# Mutating an antibody Fv against a YkuS family protein

The target, a YkuS family protein from a Bacillota bacterium: MHQAKVAVDENLTPVRSLLEQVGYQVVPISELHSADCVVVTGGADNVMGMQTTHTKATIIATPGMTAEEVVALVEDRLR

The starting Fv, with heavy chain (HC) and light chain (LC) each numbered sequentially: VH: QVQLQESGPGLVEPSGTLSLTCAVSGGSISTYSLWTWVRQTPGTGLEWIGEILSGGYREYNPSLKSRVTISVDKSKNQFSLKLSSVIAADTAAYYCARFDFSINALEYWGQGTLVTVSS VL: DIQMTQSPSSLSASVGDRVSITCRASQNIGNDLNWYQQKPGKAPKLLINAASTLQSGVPSRVSGSGSGTDFTLTISSLQSEDFATYYCQQTYIPPLTFGQGTKVEIK

The two are predicted to dock like this:
Amino acid sequence: MHQAKVAVDENLTPVRSLLEQVGYQVVPISELHSADCVVVTGGADNVMGMQTTHTKATIIATPGMTAEEVVALVEDRLR
Amino acid sequence: QVQLQESGPGLVEPSGTLSLTCAVSGGSISTYSLWTWVRQTPGTGLEWIGEILSGGYREYNPSLKSRVTISVDKSKNQFSLKLSSVIAADTAAYYCARFDFSINALEYWGQGTLVTVSS
Amino acid sequence: DIQMTQSPSSLSASVGDRVSITCRASQNIGNDLNWYQQKPGKAPKLLINAASTLQSGVPSRVSGSGSGTDFTLTISSLQSEDFATYYCQQTYIPPLTFGQGTKVEIK
């Protein structure tokens, strides 16, 4: 059993703080390949949400999302 | 549908710099995907060169790291490869590709372009 | 670096044959293993991600299995369009290394 590792875009400070508070290991985006989940800022290609596969989840945080909504998606993927 | 196309000189002199551009159409270079260069020779097969995220993250193959730079030009919707101090062993087909986080794989590839390092 | 070793490097087979290609990682990579098909003059085409997940449009005769260090691509009944070179790739830790390839030839 290991603490789940979440790579988070550096500019998503509220998301990073809340993830740490709920017990995840938050790492910089440079560790994305070894992370269990990757959280990035949404862009022009944005579709909000989680993409579930047999590999790591990627969650796109769009400007309209709260940190709580983003963290809920991480928890759903990693539960 | 995202499409990728390589361009650049097909012939480079030894000790010169290999310089290629990948034009992205049907999607944005600012999309959170890893923009990737791969090369291929009959002797070495497929070799991952490196990747770049539009926001600044980049990673290079350690075997090439001292000679390689991958860059993004957001205004032109392109990314590029520079490989300095080339030798004959750098003769290869060069592919640009997009690594999609959702499937953890290189889903979209350019057609490839042959670069020859002449002696 | 994680070394990816494919076996065999080539094989000859007839339409209708069952073929298997193996890929071994030099360390545990979980399921972070992809399979690509490449035909002469073309870019590689993704067939399978995450060791066993078949890409859209890939025929069901193609399957992937394995986890950890040992992986297999199987074509249950070879068709004419399956004669190509096949590559595995690990995506666990950069450099995202490929196997050397397996060329599947007629006869």
């Amino acid at each position: 059993m290991h603490q789940a590792k979440v790579a988070v875009d550096e500019n998503l400070t509220p998301v990073r703080s809340l993830l740490e508070q709920v017990g995840y290991q938050v790492v910089p985006i440079s560790e994305l390949h070894s992370a269990d989940c990757v959280v990035v800022t949404g862009g022009a290609d944005n579709v909000m949400g989680m993409q579930t596969t047999h590999t790591k989840a990627t969650i796109i945080a769009t400007p309209g999302m709260t940190a709580e909504e983003v963290v809920a998606l991480v928890e759903d993927r990693l539960r | 549908q995202v499409q990728l196309q390589e361009s650049g000189p097909g012939l480079v002199e030894p000790s010169g710099t290999l310089s290629l551009t990948c034009a992205v159409s049907g999607g944005s270079i600012s999309t959170y995907s890893l923009w990737t260069w791969v090369r291929q020779t009959p002797g070495t097969g497929l070799e991952w060169i490196g990747e770049i995220l539009s926001g600044g993250y980049r990673e290079y193959n350690p075997s090439l790291k001292s000679r390689v730079t991958i860059s993004v030009d957001k205004s032109k919707n392109q990314f590029s490869l520079k490989l300095s101090s080339v030798i004959a062993a750098d003769t290869a087909a060069y592919y640009c590709a997009r690594f999609d986080f959702s499937i953890n794989a290189l889903e979209y590839w350019g057609q490839g372009t042959l670069v020859t390092v002449s002696s | 670096d994680i070394q990816m070793t494919q076996s065999p490097s080539s094989l000859s087979a007839s339409v209708g044959d069952r073929v298997s290609i193996t890929c071994r990682a030099s360390q545990n990579i979980g399921n972070d293993l992809n399979w690509y098909q490449q035909k002469p003059g073309k870019a590689p085409k993704l067939l399978i991600n995450a060791a066993s997940t078949l890409q859209s449009g890939v025929p069901s005769r193609v399957s992937g299995s394995g986890s950890g260090t040992d992986f297999t691509l199987t074509i249950s009944s070879l068709q004419s369009e399956d004669f190509a070179t096949y590559y595995c790739q690990q995506t666990y830790i950069p450099p995202l290394t490929f196997g050397q390839g397996t060329k599947v030839e007629i006869k």

All structures and binding outcomes here were predicted by computer, and none was measured.

Step 1. HC E51Q with HC F101V was predicted to impair binding. In the starting template, E51 in CDR-H2 hydrogen-bonded to target H33, while F101 in CDR-H3 lay against target L32 and T58. One mutation removed a charge and the other an aromatic ring. The variant could not be placed reliably, and either could be responsible.

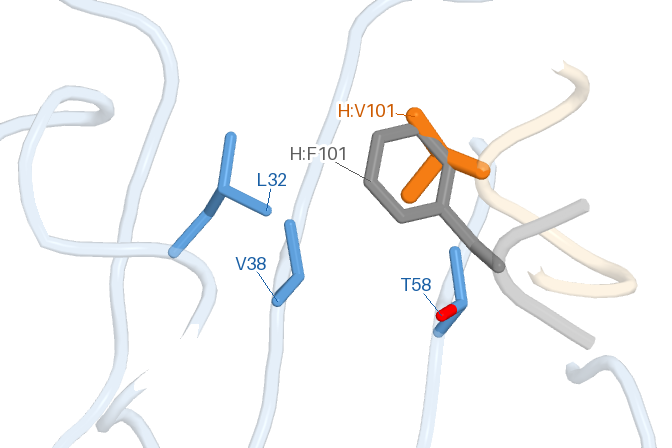
HC F101V near target L32, V38 and T58, with the old side chain gray, the new one orange and target residues blue. The close-ups each come from a single predicted structure, whose polar contacts are dashed; the discussion ignores those that don't recur across predictions.

Step 2. LC Y92V left predicted affinity about the same. Tyrosine and valine both only grazed target H33 and S34, suggesting that the ring at this CDR-L3 position contributed little.

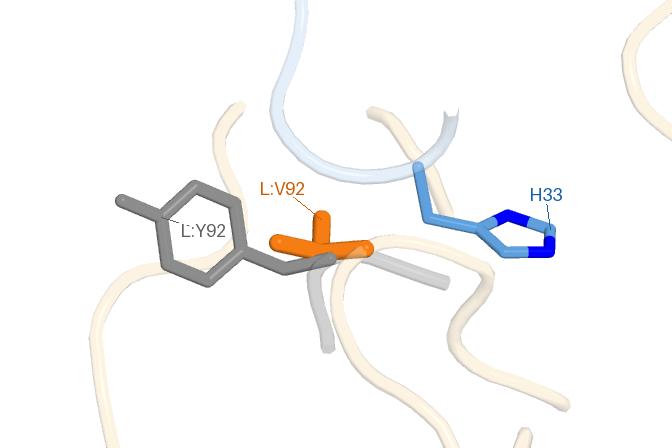
LC Y92V beside target H33.

Step 3. LC Y92F made no real difference in silico. Phenylalanine rested against target S34 more fully than tyrosine had, but that was not enough to replace the template.

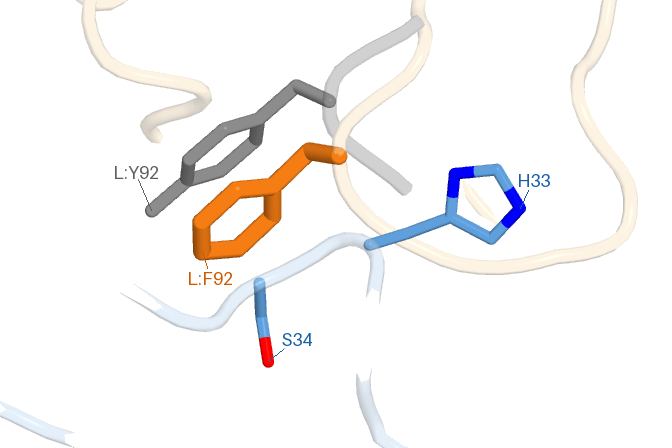
LC Y92F beside target H33 and S34.

Step 4. With HC L53K, predicted affinity fell. The CDR-H2 leucine had only brushed target I29, and the variant had no dependable binding pose. A charged side chain may be poorly suited to this hydrophobic neighborhood.

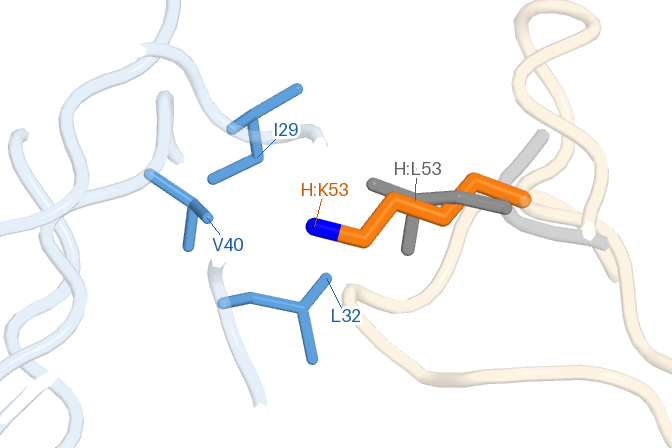
HC L53K, overlaid on the template's pose, near target I29, L32 and V40.

Step 5. HC R98Y plus LC L96E underperformed in silico. L96 had packed against target H33, whereas R98 had no consistent target contact. The model found no convincing pose. Glutamate may have disrupted the nonpolar packing around the histidine, or losing the arginine may have altered CDR-H3.

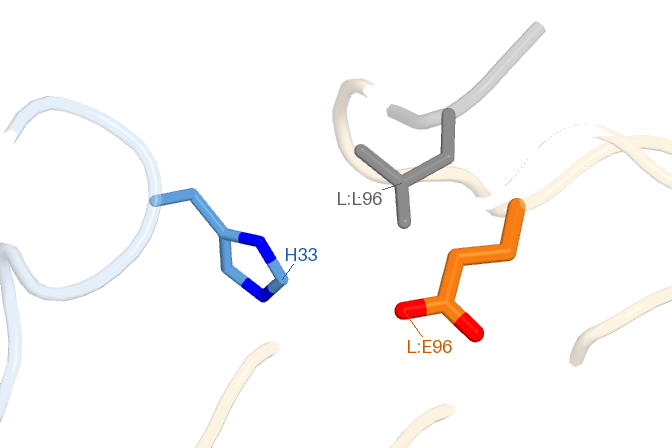
LC L96E beside target H33.

Step 6. HC N104W together with LC Y92L was predicted to boost binding. N104 in CDR-H3 had touched target T55, while the broad tryptophan ring reached target L32, H33 and K56. LC L92 settled against target S34, the LC T91 backbone gained a hydrogen bond to target H33, and HC F101 lost its packing with target L32. Earlier indifference at LC 92 hints that tryptophan mattered more, though it was not tested alone. Both mutations entered the template.

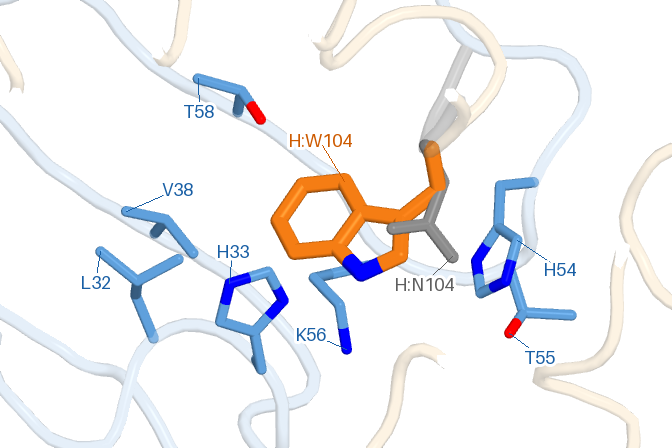
HC N104W among target L32, H33, T55 and K56.

Step 7. HC E59G and HC I103F gave a predicted gain, and both were kept. Neither residue at HC 59 held a steady target contact, and both residues at HC 103 merely skimmed target T53 and H54. The contacts do not explain this result.

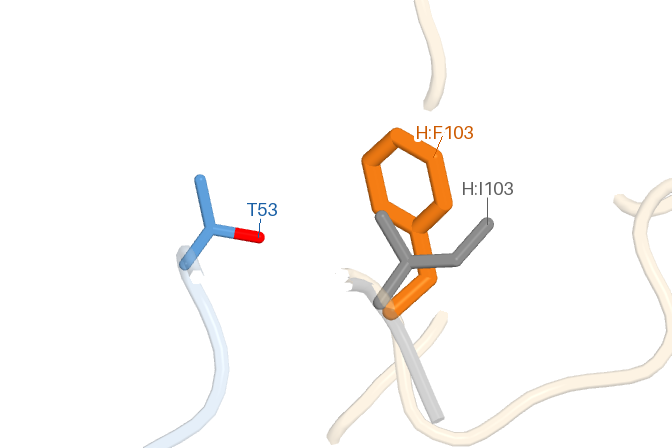
HC I103F beside target T53.

Step 8. HC S102D left predicted binding essentially unchanged and was not adopted. This CDR-H3 serine had hydrogen-bonded to the target Q51 backbone and, through its own backbone, to target T52 and T53. Aspartate kept only faint contact with target Q51 and T52, so those bonds appeared dispensable.

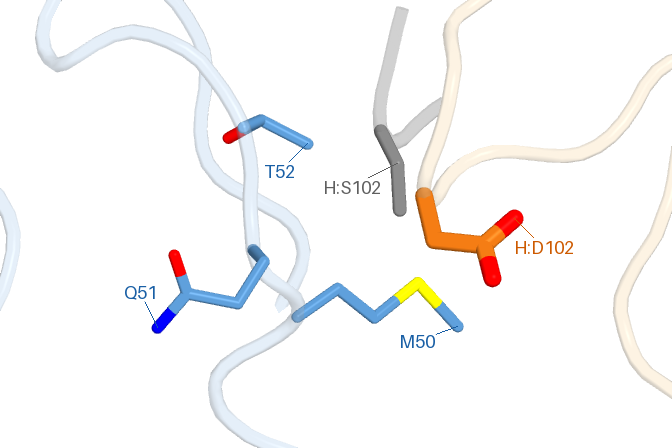
HC S102D near target M50, Q51 and T52.

Step 9. HC E51D with LC L92Q produced a large predicted loss. E51 had bonded to target H33 and L92 had packed against target S34, but the variant had no trustworthy pose. Aspartate keeps the charge with a shorter reach and may have fallen short of the histidine. A polar residue at LC 92 could also have contributed.

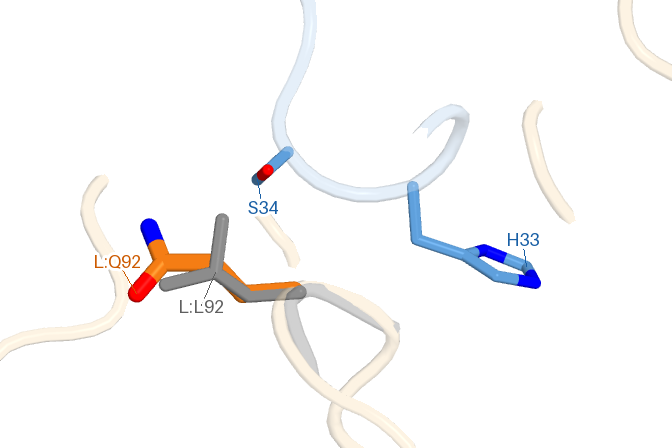
LC L92Q, overlaid on the template's pose, near target H33 and S34.

Step 10. Predicted affinity fell sharply with HC Y57S. The CDR-H2 tyrosine had covered target I29, S30 and L32, while serine scarcely reached target E10 and I29. HC L53 picked up packing with target I29, but HC Y32 lost its contact with target I60. A small polar residue probably left too much of this largely hydrophobic patch uncovered.

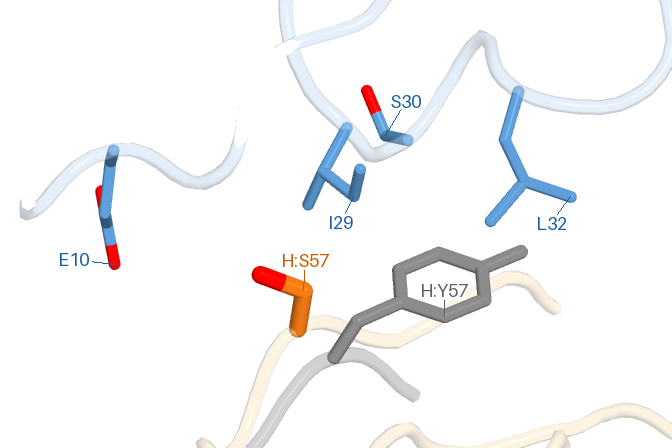
HC Y57S near target E10, I29, S30 and L32.

Step 11. HC S28R plus HC S102K performed on par with the template in silico. R28 in CDR-H1 turned a glancing contact with target D45 into a salt bridge. Of serine's hydrogen bonds, K102 retained only the backbone link to target T53. The effects may have canceled, or both may have been small, and neither mutation was kept.

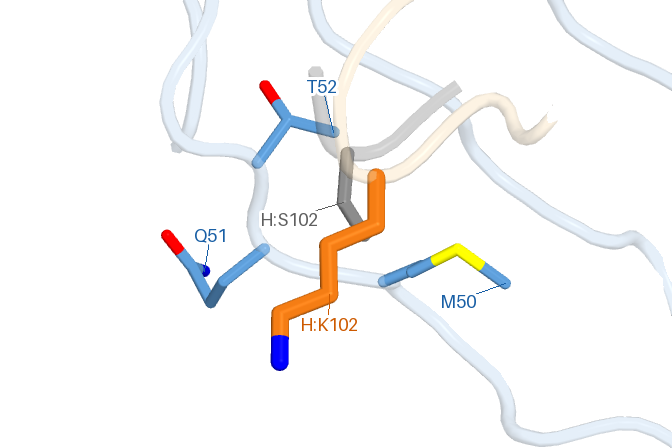
HC S102K near target M50, Q51 and T52.

Step 12. HC E51H with HC F101H was predicted to diminish binding greatly. The mutations replaced the carboxylate bonded to target H33 and put a more polar ring where phenylalanine had met target T58. No reliable pose emerged, and as in step 1, the two positions could not be judged separately.

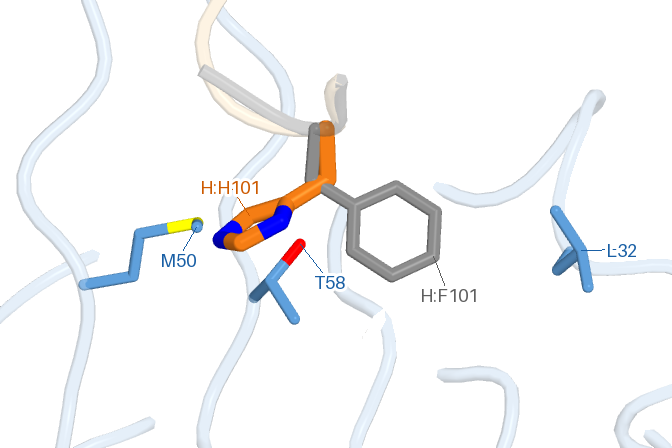
HC F101H, overlaid on the template's pose, near target L32, M50 and T58.

Step 13. HC Y32I outperformed the template in silico and was carried forward. The CDR-H1 tyrosine had packed against V40 and I60 on the target's strands. Isoleucine kept those contacts and added target N46, suggesting that a compact, branched hydrophobe fitted this spot better than a long ring.

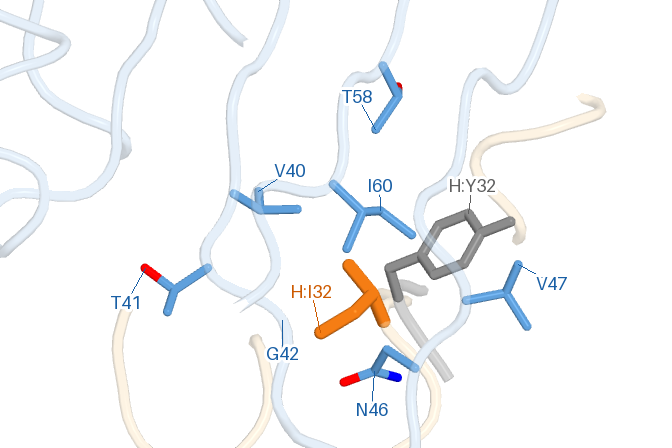
HC Y32I among target V40, N46 and I60.

Step 14. HC F99L with HC F103V barely moved predicted affinity, so the template stood. Leucine loosened the packing that F99 had made with target H33, while valine, like F103, only grazed target T53. These CDR-H3 rings seemed replaceable by smaller hydrophobes, at least as a pair.

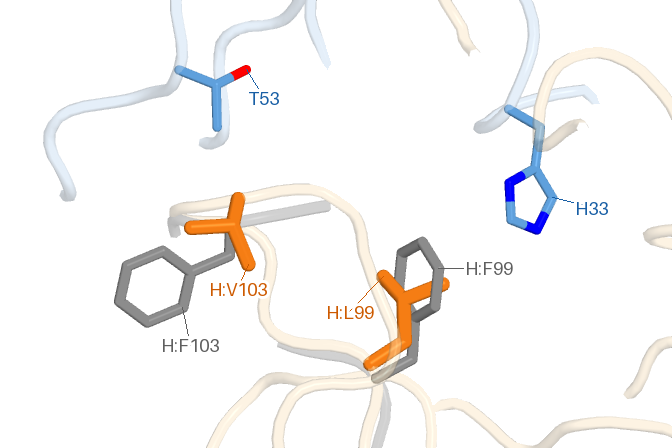
HC F99L and HC F103V with target H33 and T53.

Step 15. Predicted affinity rose with LC A50E, which joined the template. The CDR-L2 alanine had simply rested against target H54. Glutamate hydrogen-bonded to target T53, T55 and the H54 backbone, and HC F101 gained packing with target Q51. The carboxylate likely suited this loop because it could accept hydrogen bonds from hydroxyls and backbone amides.

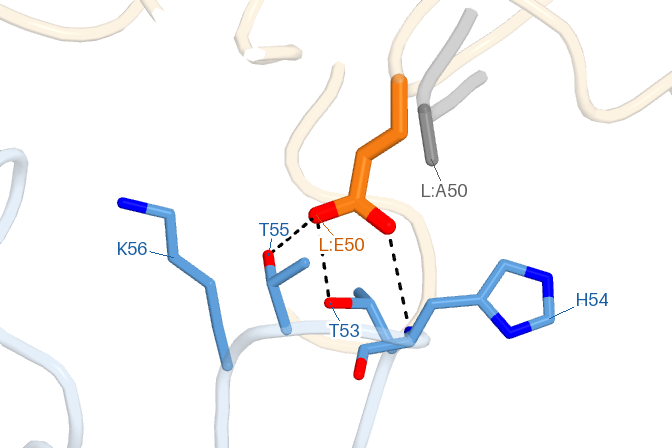
LC A50E beside target T53, H54, T55 and K56.

Step 16. HC S30G and LC D32E were roughly neutral in silico and were not retained. Glycine lost serine's packing with target D45 but preserved the backbone hydrogen bond to target N46. In CDR-L1, glutamate kept aspartate's salt bridge to target K56 and added some packing. Both hydrogen bond and salt bridge survived, which may explain the tolerance.

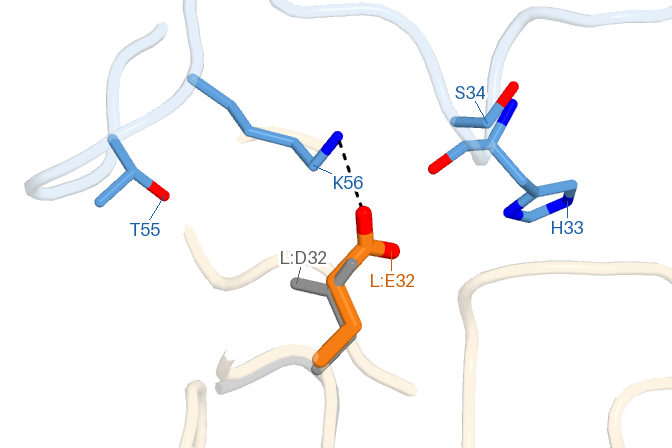
LC D32E near target H33, S34, T55 and K56.

Step 17. HC Y57W with HC W104S badly underperformed in silico. W57 still covered target I29, S30 and L32, but S104 gave up tryptophan's packing with target L32 and H33 and hardly reached target K56. The HC S30 bond to target N46 and the HC F101 contact with target Q51 also disappeared. Losing W104 is the likelier cause, though the pairing leaves this unproven.

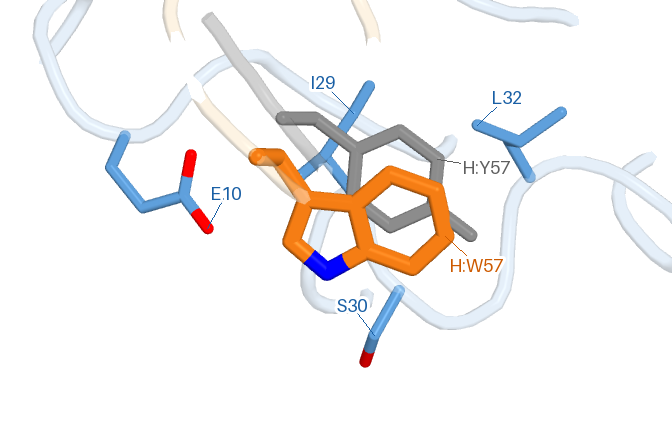
HC Y57W near target E10, I29, S30 and L32.

Step 18. HC I32S plus HC Y57Q led to a steep predicted loss. S32 hydrogen-bonded to target N46 but abandoned target V40 and I60. Q57 kept contact with target I29 and S30 but lost target L32. The new hydrogen bonds apparently could not make up for the hydrophobic packing lost across the two sites.

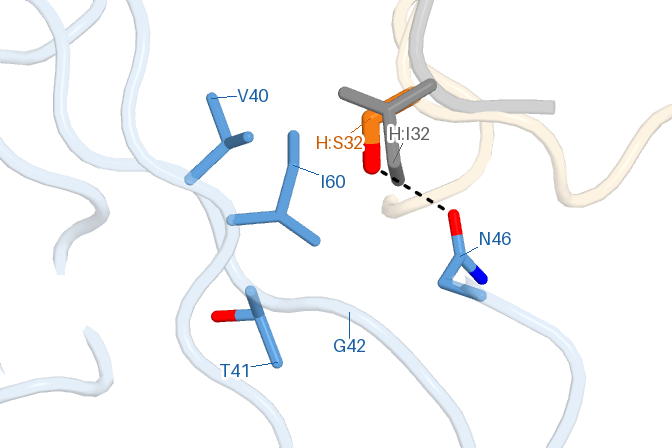
HC I32S near target V40, N46 and I60.

The best design was the template from step 15, carrying HC Y32I, E59G, I103F and N104W, plus LC A50E and Y92L. It far outperformed the starting Fv in silico, with a confidently modelled interface.

Its sequence: VH: QVQLQESGPGLVEPSGTLSLTCAVSGGSISTISLWTWVRQTPGTGLEWIGEILSGGYRGYNPSLKSRVTISVDKSKNQFSLKLSSVIAADTAAYYCARFDFSFWALEYWGQGTLVTVSS VL: DIQMTQSPSSLSASVGDRVSITCRASQNIGNDLNWYQQKPGKAPKLLINEASTLQSGVPSRVSGSGSGTDFTLTISSLQSEDFATYYCQQTLIPPLTFGQGTKVEIK

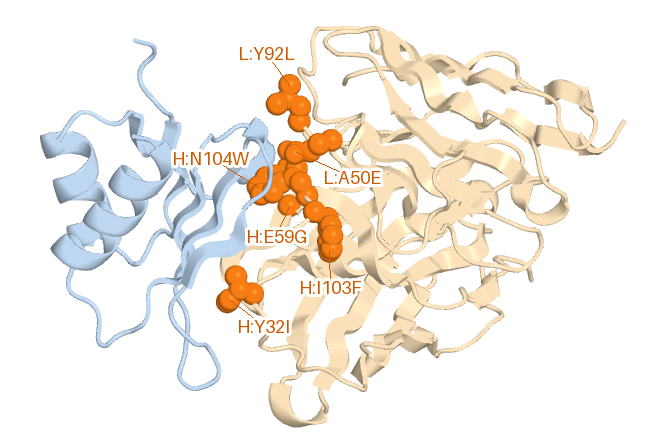
The final complex, with the target pale blue, the binder pale orange and side chains that differ from the start as orange spheres.

The predictions favor a binder that encloses the target's helical L32 and H33. HC W104 spanned both, HC L34 met target L32, and HC F99, LC P94 and LC L96 surrounded target H33. HC E51 supplied a hydrogen bond to that histidine. Every variant replacing it did worse in silico, although each carried a second mutation.

On the nearby nonpolar surfaces, the model favors an aromatic ring at HC 57 over target I29, S30 and L32, and a branched hydrophobe at HC 32 against target V40 and I60. Leucine at HC 53 and phenylalanine at HC 101 look worth keeping. Acidic side chains suit the polar stretch from target T53 to K56, with glutamate at LC 50 and either aspartate or glutamate at LC 32.

The predictions argue against small or polar replacements at HC 32, 57 and 104, and against lysine at HC 53. HC 102 tolerated either charge, and LC 92 accepted several hydrophobes. Extra polar contacts did not always bring a predicted gain, and the clearest benefit came where they were added without sacrificing a large hydrophobic side chain.